# Antibody Fv designs against a Saprospiraceae MoaD/ThiS family protein

Target: MITIFIPTPLRRFTSDKSSVIVAARNVTEAIRQLITSHPSLSPYIYDESELIRKHVRIYLGEEDIREKQGTDTLLKDGDELSIIPAIAGGSGLVN

Starting Fv (heavy chain H: and light chain L:, each numbered sequentially): VH: QVHLEESGGGLVKPGGSLRLSCVASGFTFSKYTMSWIRQAPGKGLEWLSYIGKTDSDVSNADSMKGRFTISRDNARSSLYLQVHSLRVEDTAVYYCARLTFDKVDWVAVIDHWGQGTLVTVSS VL: QSALTQPPSASGTPGQRVTISCSGSSSNIDVLGAHWYQQLPGTAPKLLIYSNNKRPSGVPDRFSGSRSGTSASLAISGLRSEDEADYYCAAFDIDVSGTVFGTGTKVTVL

Predicted complex (target, then binder):
């Protein structure tokens, strides 16, 4: 079972849940299971060709999947995915 | 204190080229996504590009297509914008900017700007 | 590249409340929210409000923001002469894969 963390702005499409649990063997399957359960997420994750949008970053734990096998990256029971719908960088906003 | 200082602007003829630089201090430059934004005289703000931690993580506005190239040198804490085939409509103040990310809210926002460098394209 | 729509100007007298609207779309403000920048005459923009309604350190609490659907609003309470500036909203746009800025609003203190 894979935990997918949902960014705050998109939680209105997951019944206000901060995470969704899916059964998946790779990232492609995990995202498809997420969209199957919550179809209103689709325009924010997928482009018109049903490919993951270029500005969407997906992390397996703390590792960007682009540094692994991309969406073909294999998943194990207990793995955690994070979706970041904007270009990430730095730490913390303003003090 | 976060500080961003642009340089390399100036007067150039149409068709010319310039290399804009931005030297960063007061933060760990290599950990931040950086950006170029421009503002034509008397006009609004126009985003040009984001560059992530390495040169391979770039997002460009359509207005940059084929003429502008963003890059960075983390060892020198420096951001660059190479501009080619300049046109009169490229006349603007060019701003270096830092992007910051809030993990809790998953928000990315420009939180610091340099003072800008003026590029004037005129024959 | 799309711009967010703002009124070109707004005005008030000292002590009044001024609001500035920002109209976006389902590809930008509705997704990741809105940010606001203040640009004093002859200076670089400065972050004023981020993530709809959050103030960075050092921004007075008389500046506040909100979002409703695809639109955002900036409010300046207790208007002061130093608030005379241009104000820009901004949002990440998922179709542009980058930031779109608003058209800008010049605030005049009468």

All structures and effects on binding described here came from computation, and none was measured in an experiment.

## CDR-H1 and the target's glycine-rich tail

The first design mutated Y to M at position H:32 and V to I at H:107, which made for an essentially unchanged binder in the prediction. H:Y32 had rested against target G90, whereas the methionine only grazed S91. H:I107 brushed target L93, where the valine had made no lasting contact. Hydrogen bonding to the target backbone shifted, with the bonds to G90 and A88 lost and one to I87 gained. The starting Fv remained the template, the best design so far.

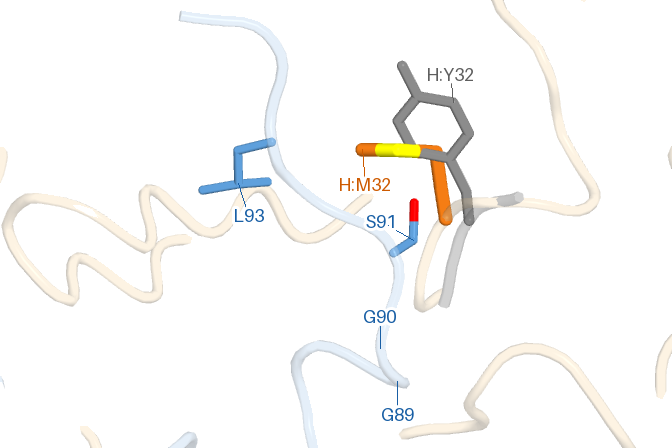
Y to M at H:32 near target G89, G90, S91 and L93, with the old side chain in gray, the new one in orange and target residues in blue. In every panel, a dashed line is a polar contact in that particular model; the discussion ignores those that don't recur across predictions.

With Y to L at H:32 introduced alone, predicted affinity held about steady. The leucine kept the contact with target G90 and added G89. Glycines offer mostly backbone to lie against, which an aliphatic side chain could apparently do as well as a ring. The template was kept.

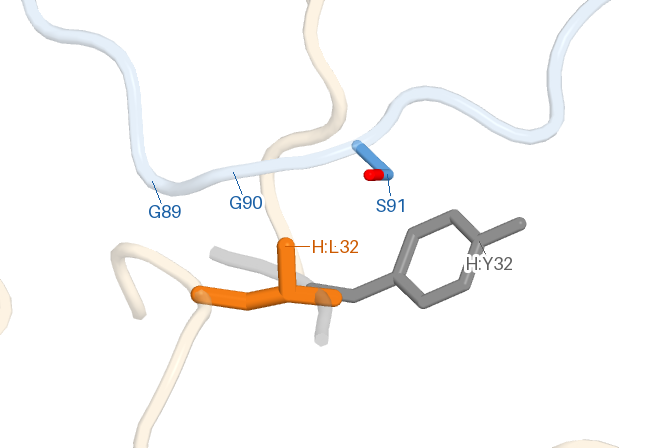
Y to L at H:32, with target G89, G90 and S91.

## CDR-H3 and CDR-H2 along the target's central face

When F to L at H:101 was modeled, the complex was stabilized. The phenylalanine had lain against target I84. Leucine held that contact, reached A88 and formed a backbone-to-backbone hydrogen bond with G90, while H:Y32 picked up S91. The smaller, more flexible side chain probably let the target's tail settle closer. This design became the template, despite losing the salt bridge from L:D95 to target R53.

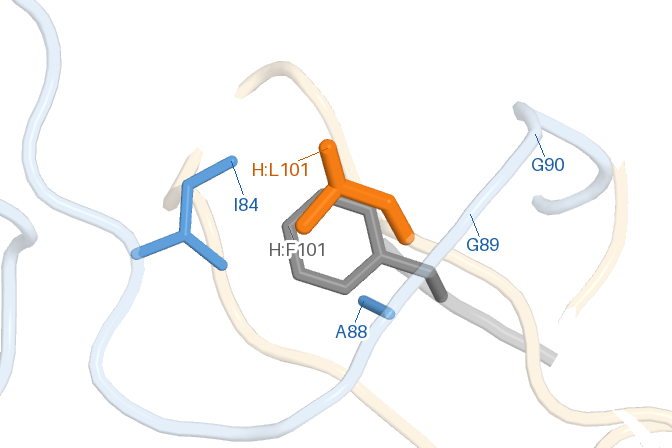
F to L at H:101, with target I84, A88, G89 and G90.

Mutating D to Y at H:57 and R to K at L:55 made for a worse predicted binder. H:D57 had formed salt bridges with target R57 and R66, and the tyrosine traded these for packing against K54, H55 and I87. L:R55 had only skimmed target V94 and N95, and the lysine made no lasting contact. Removing an acid from between two arginines seemed the likelier cost. Neither mutation was retained.

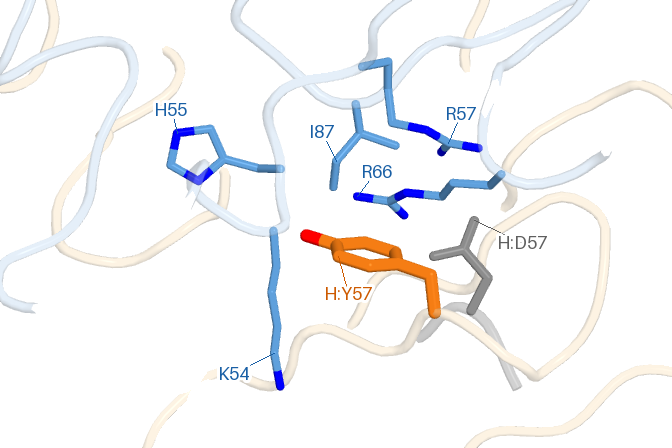
D to Y at H:57, with target K54, H55, R57, R66 and I87.

## CDR-H1 and its neighboring heavy-chain loops

With Y to S at H:32, computed affinity stayed roughly level. The template's tyrosine had covered target G90 and S91 and hydrogen-bonded to the S91 backbone, while serine made only glancing contact with G89 through S91. Since methionine, leucine and serine were all tolerated, this position seemed to contribute little that depended on its side chain. The template kept its tyrosine.

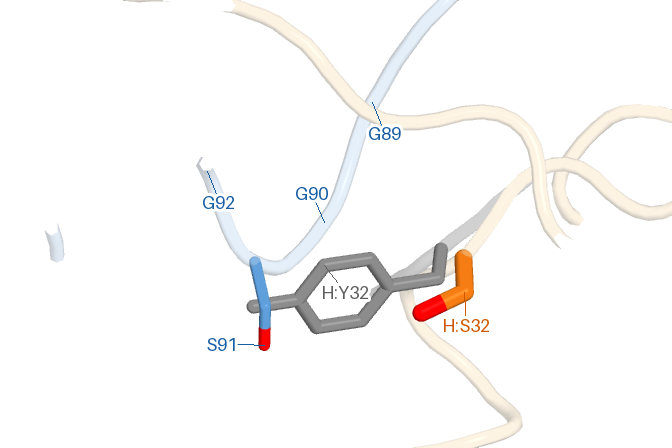
Y to S at H:32, with target G89 through G92.

When T to S at H:33 and L to Y at H:101 were modeled together, the complex was destabilized. Without threonine's methyl group, H:33 stopped packing against target I87 and A88 and instead hydrogen-bonded to the A88 backbone. H:Y101 touched target I84, A88 and G89 but lacked the leucine's backbone bond to G90. A penalty for restoring a ring would fit leucine's earlier advantage over phenylalanine, although the serine may have contributed. Both were discarded.

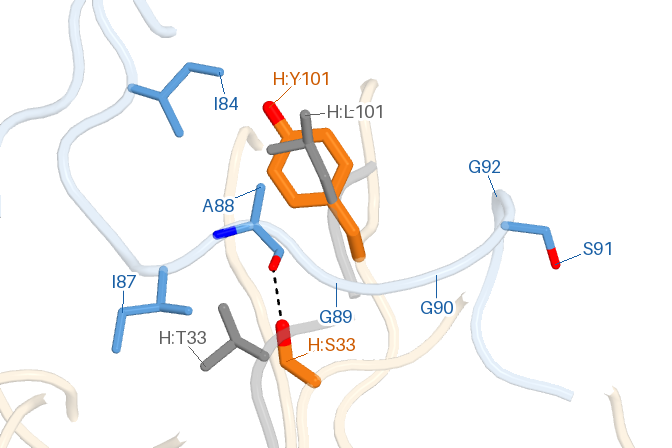
L to Y at H:101 and T to S at H:33, with target I84 and I87 through G92.

Pairing D to Y at H:57 with V to L at H:109 made for a poorer binder in the model. The tyrosine lay against target K54, R57 and I87, again at the expense of the salt bridges to R57 and R66. H:L109 lost the valine's contact with target L93. The template stood. Both designs carrying H:Y57 had fallen behind, suggesting that this basic patch wanted a negative charge, though the mutation was never tested alone.

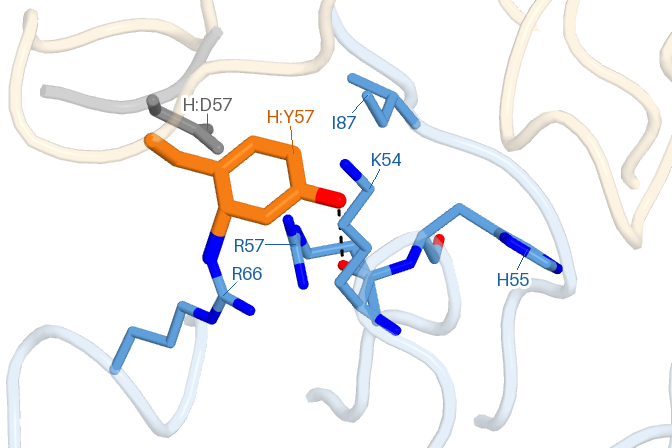
D to Y at H:57, with target K54, H55, R57, R66 and I87.

With S to F at H:59 and D to T at H:105 introduced, predicted affinity rose. H:S59 had scarcely reached target I87, but the phenylalanine spread across K54, H55 and I87. H:T105 gave up the aspartate's hydrogen bonds with target T8 and sat loosely by P7, T8 and P9, while neighboring H:W106 gained F5 and I6. Added nonpolar burial at either site could explain the gain. Both mutations entered the template.

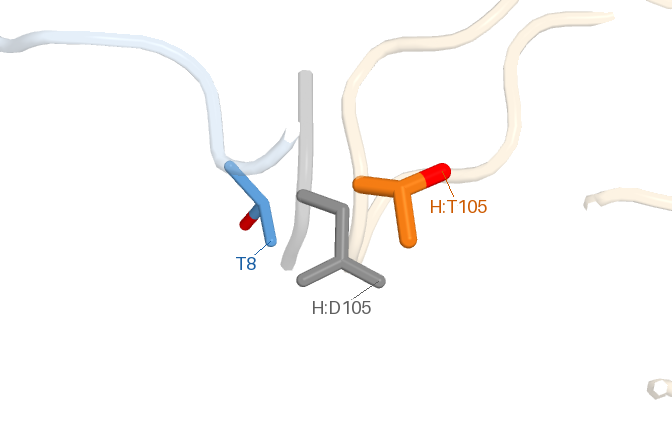
D to T at H:105, with target T8.

## The light-chain side and the edge of CDR-H3

When D to Y at L:30 and F to L at L:92 were modeled, the complex became less stable. L:Y30 kept the backbone hydrogen bond to target R12 but replaced the salt bridge with packing. L:L92 still touched target A86 but no longer reached H55 as the ring had. Losing either the charge pair or the aromatic contact could have been responsible, and the template was left as it was.

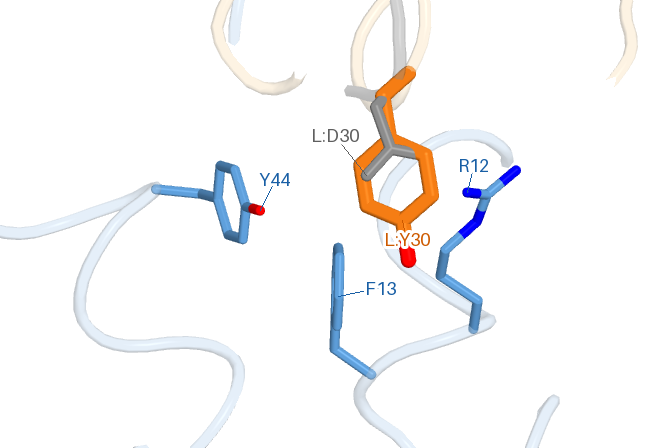
D to Y at L:30, with target R12, F13 and Y44.

Mutating D to M at H:111 and S to Y at L:57 made for a binder predicted to be much the same. Contact at H:111 moved from target V94 to L93, and L:Y57 lost the serine's faint touch on N95. Larger side chains seemed to find little to grip at the tip of the target's tail. Neither was carried forward.

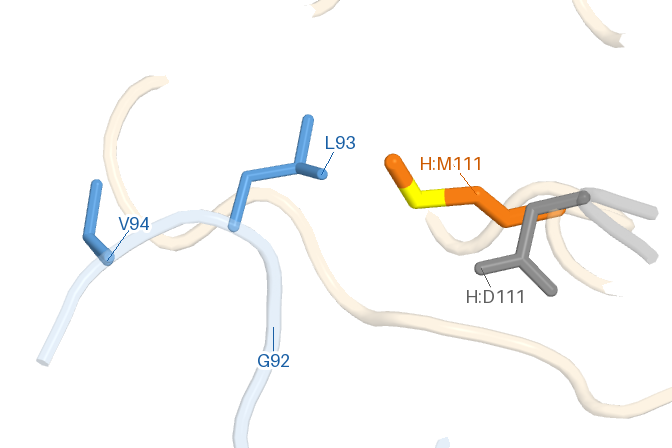
D to M at H:111, with target G92, L93 and V94.

With L to R at L:32, predicted affinity fell sharply. The leucine had nestled against target P9 and P85. With arginine, the complex could not be modeled with confidence, so no new contacts could be assigned. A long, charged side chain was presumably a poor match for two nonpolar proline rings. The template retained leucine.

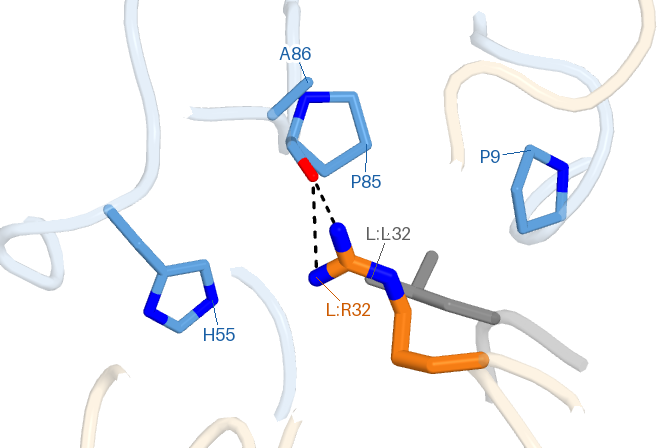
L to R at L:32, with target P9, H55, P85 and A86.

## CDR-H3 and CDR-L3

When T to L at H:100 and F to L at L:92 were modeled, the complex was weakened. H:T100 had hydrogen-bonded to the backbone of target G92, whereas the leucine pressed against S91 and L93. L:L92 once more kept target A86 and lost H55. That loss had now appeared in both designs with L:L92, hinting that the ring mattered, though bulk at H:100 may also have hurt. The pair was dropped.

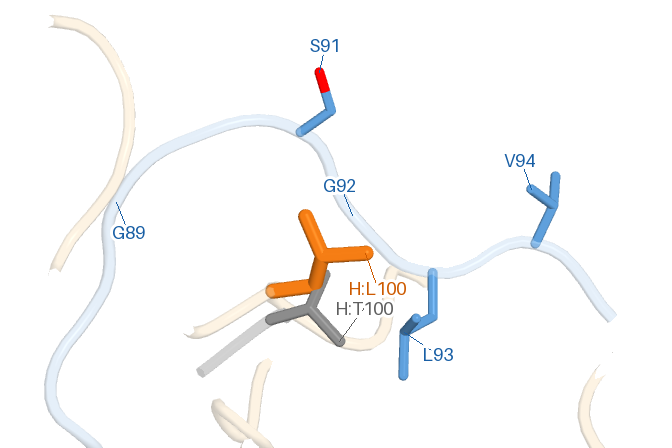
T to L at H:100, with target G89 and S91 through V94.

Mutating Y to M at L:50 and S to H at L:97 made for no real change in predicted binding. The methionine, at a framework position, gave up the tyrosine's contact with target V94. L:H97 preserved the serine's hydrogen bond to target H55 and shifted its packing from H55 to K54, so another polar side chain could apparently fill this role. The template did not change.

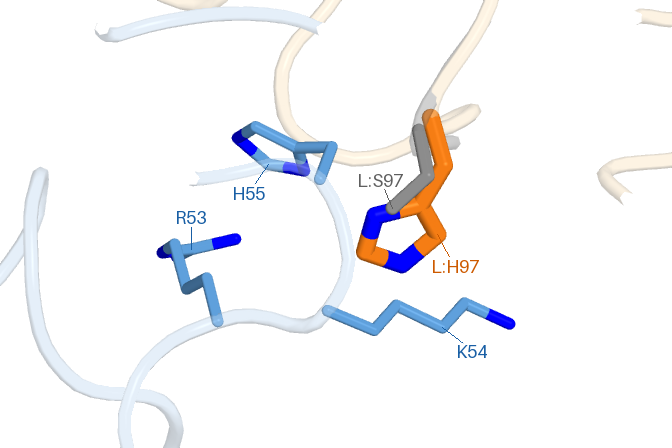
S to H at L:97, with target R53, K54 and H55.

With V to L at H:104 and S to G at L:97 introduced, computed affinity dropped. H:104 bonded to target T8 through its backbone both before and after. Glycine at L:97 had no side chain to hydrogen-bond with target H55 and hardly touched it. H:W106 also lost its contacts with target F5, I6 and S82. Either loss could account for the decline, and both mutations were set aside.

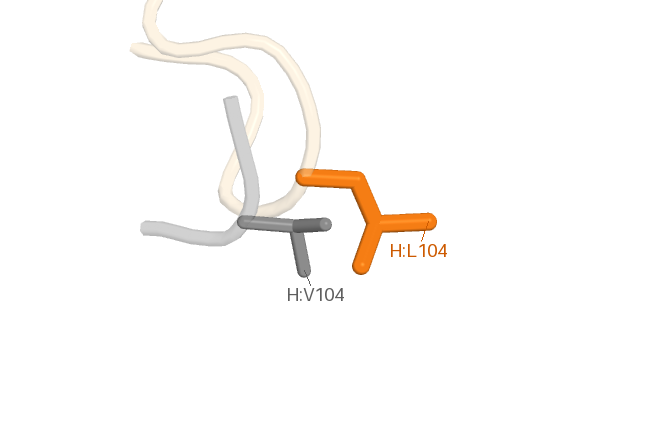
V to L at H:104, with no target residue near enough to be drawn.

When T to G at H:100 and T to V at H:105 were modeled, the complex lost stability. Glycine gave up the hydrogen bond to target G92 and only grazed G89, while H:V105 lost the threonine's light contact with P7 through P9. H:W106 again let go of target F5, I6 and S82. A more flexible loop or the change next to the tryptophan might have unseated it. The template was retained.

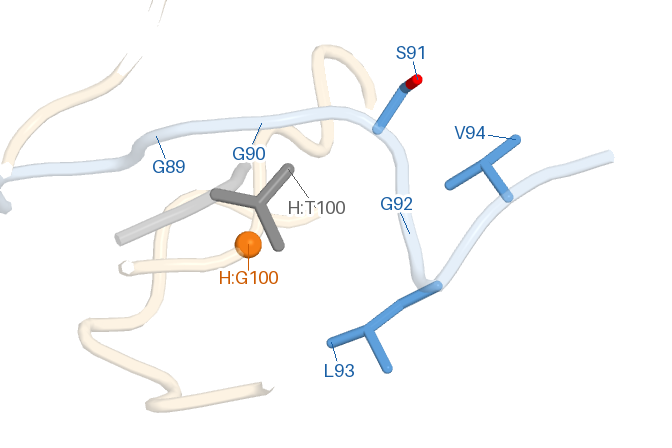
T to G at H:100, with target G89 through V94.

Mutating T to A at H:100 and D to N at L:95 made for a better predicted binder. Alanine lost the hydrogen bond to target G92 and lightly touched G89, G90, G92 and V94. L:N95 reduced the salt bridge with target R53 to a marginal contact. These contacts did not explain the gain. Alanine may have avoided both leucine's bulk and glycine's flexibility, but each had been tested with a different partner mutation. This design became the template.

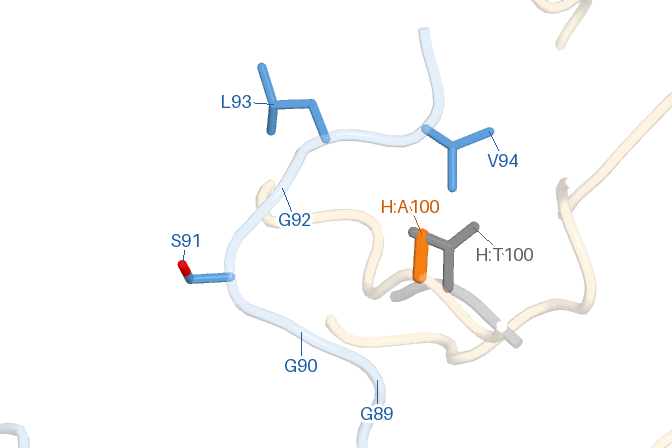
T to A at H:100, with target G89 through V94.

## The resulting interface

That last template was the best design overall. It carried F at H:59, A at H:100, L at H:101, T at H:105 and N at L:95, and was predicted to bind far better than the starting Fv, with a confidently modeled interface.

Its sequence: VH: QVHLEESGGGLVKPGGSLRLSCVASGFTFSKYTMSWIRQAPGKGLEWLSYIGKTDSDVFNADSMKGRFTISRDNARSSLYLQVHSLRVEDTAVYYCARLALDKVTWVAVIDHWGQGTLVTVSS VL: QSALTQPPSASGTPGQRVTISCSGSSSNIDVLGAHWYQQLPGTAPKLLIYSNNKRPSGVPDRFSGSRSGTSASLAISGLRSEDEADYYCAAFDINVSGTVFGTGTKVTVL

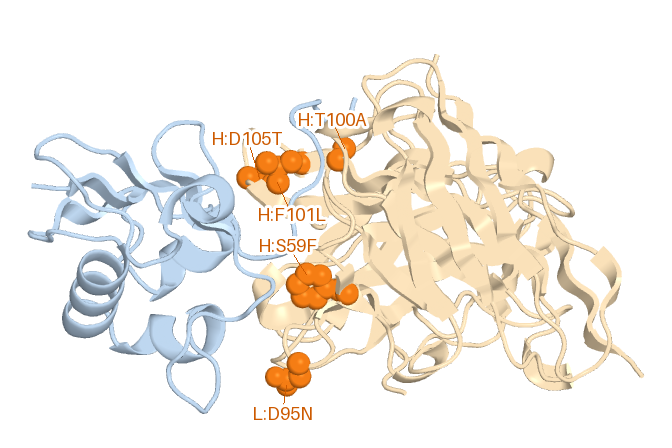
The whole final complex, with the target in pale blue, the binder in pale orange and side chains that differ from the start as orange spheres.

The predictions favored nonpolar coverage of the target's central face: leucine at L:32 against P9 and P85, and leucine rather than a ring at H:101 against I84. The tryptophan at H:106, never mutated, covered target F5 through P7, S82 and I84. Evidence from paired mutations also pointed to phenylalanine at H:59 over target K54, H55 and I87, and to a ring at L:92 and a hydrogen-bonding side chain at L:97 for target H55.

The models favored keeping acids at H:57, facing target R57 and R66, and more tentatively at L:30, facing R12. The salt bridge to target R53 appeared dispensable. Beside the glycine-rich tail, H:100 fared best with alanine and H:32 tolerated varied side chains. Designs were predicted to suffer when they put tyrosine in place of the H:57 or L:30 acids, loosened the hold on target H55 or unseated the tryptophan. The clearest thing to avoid was arginine at L:32, against the target's prolines.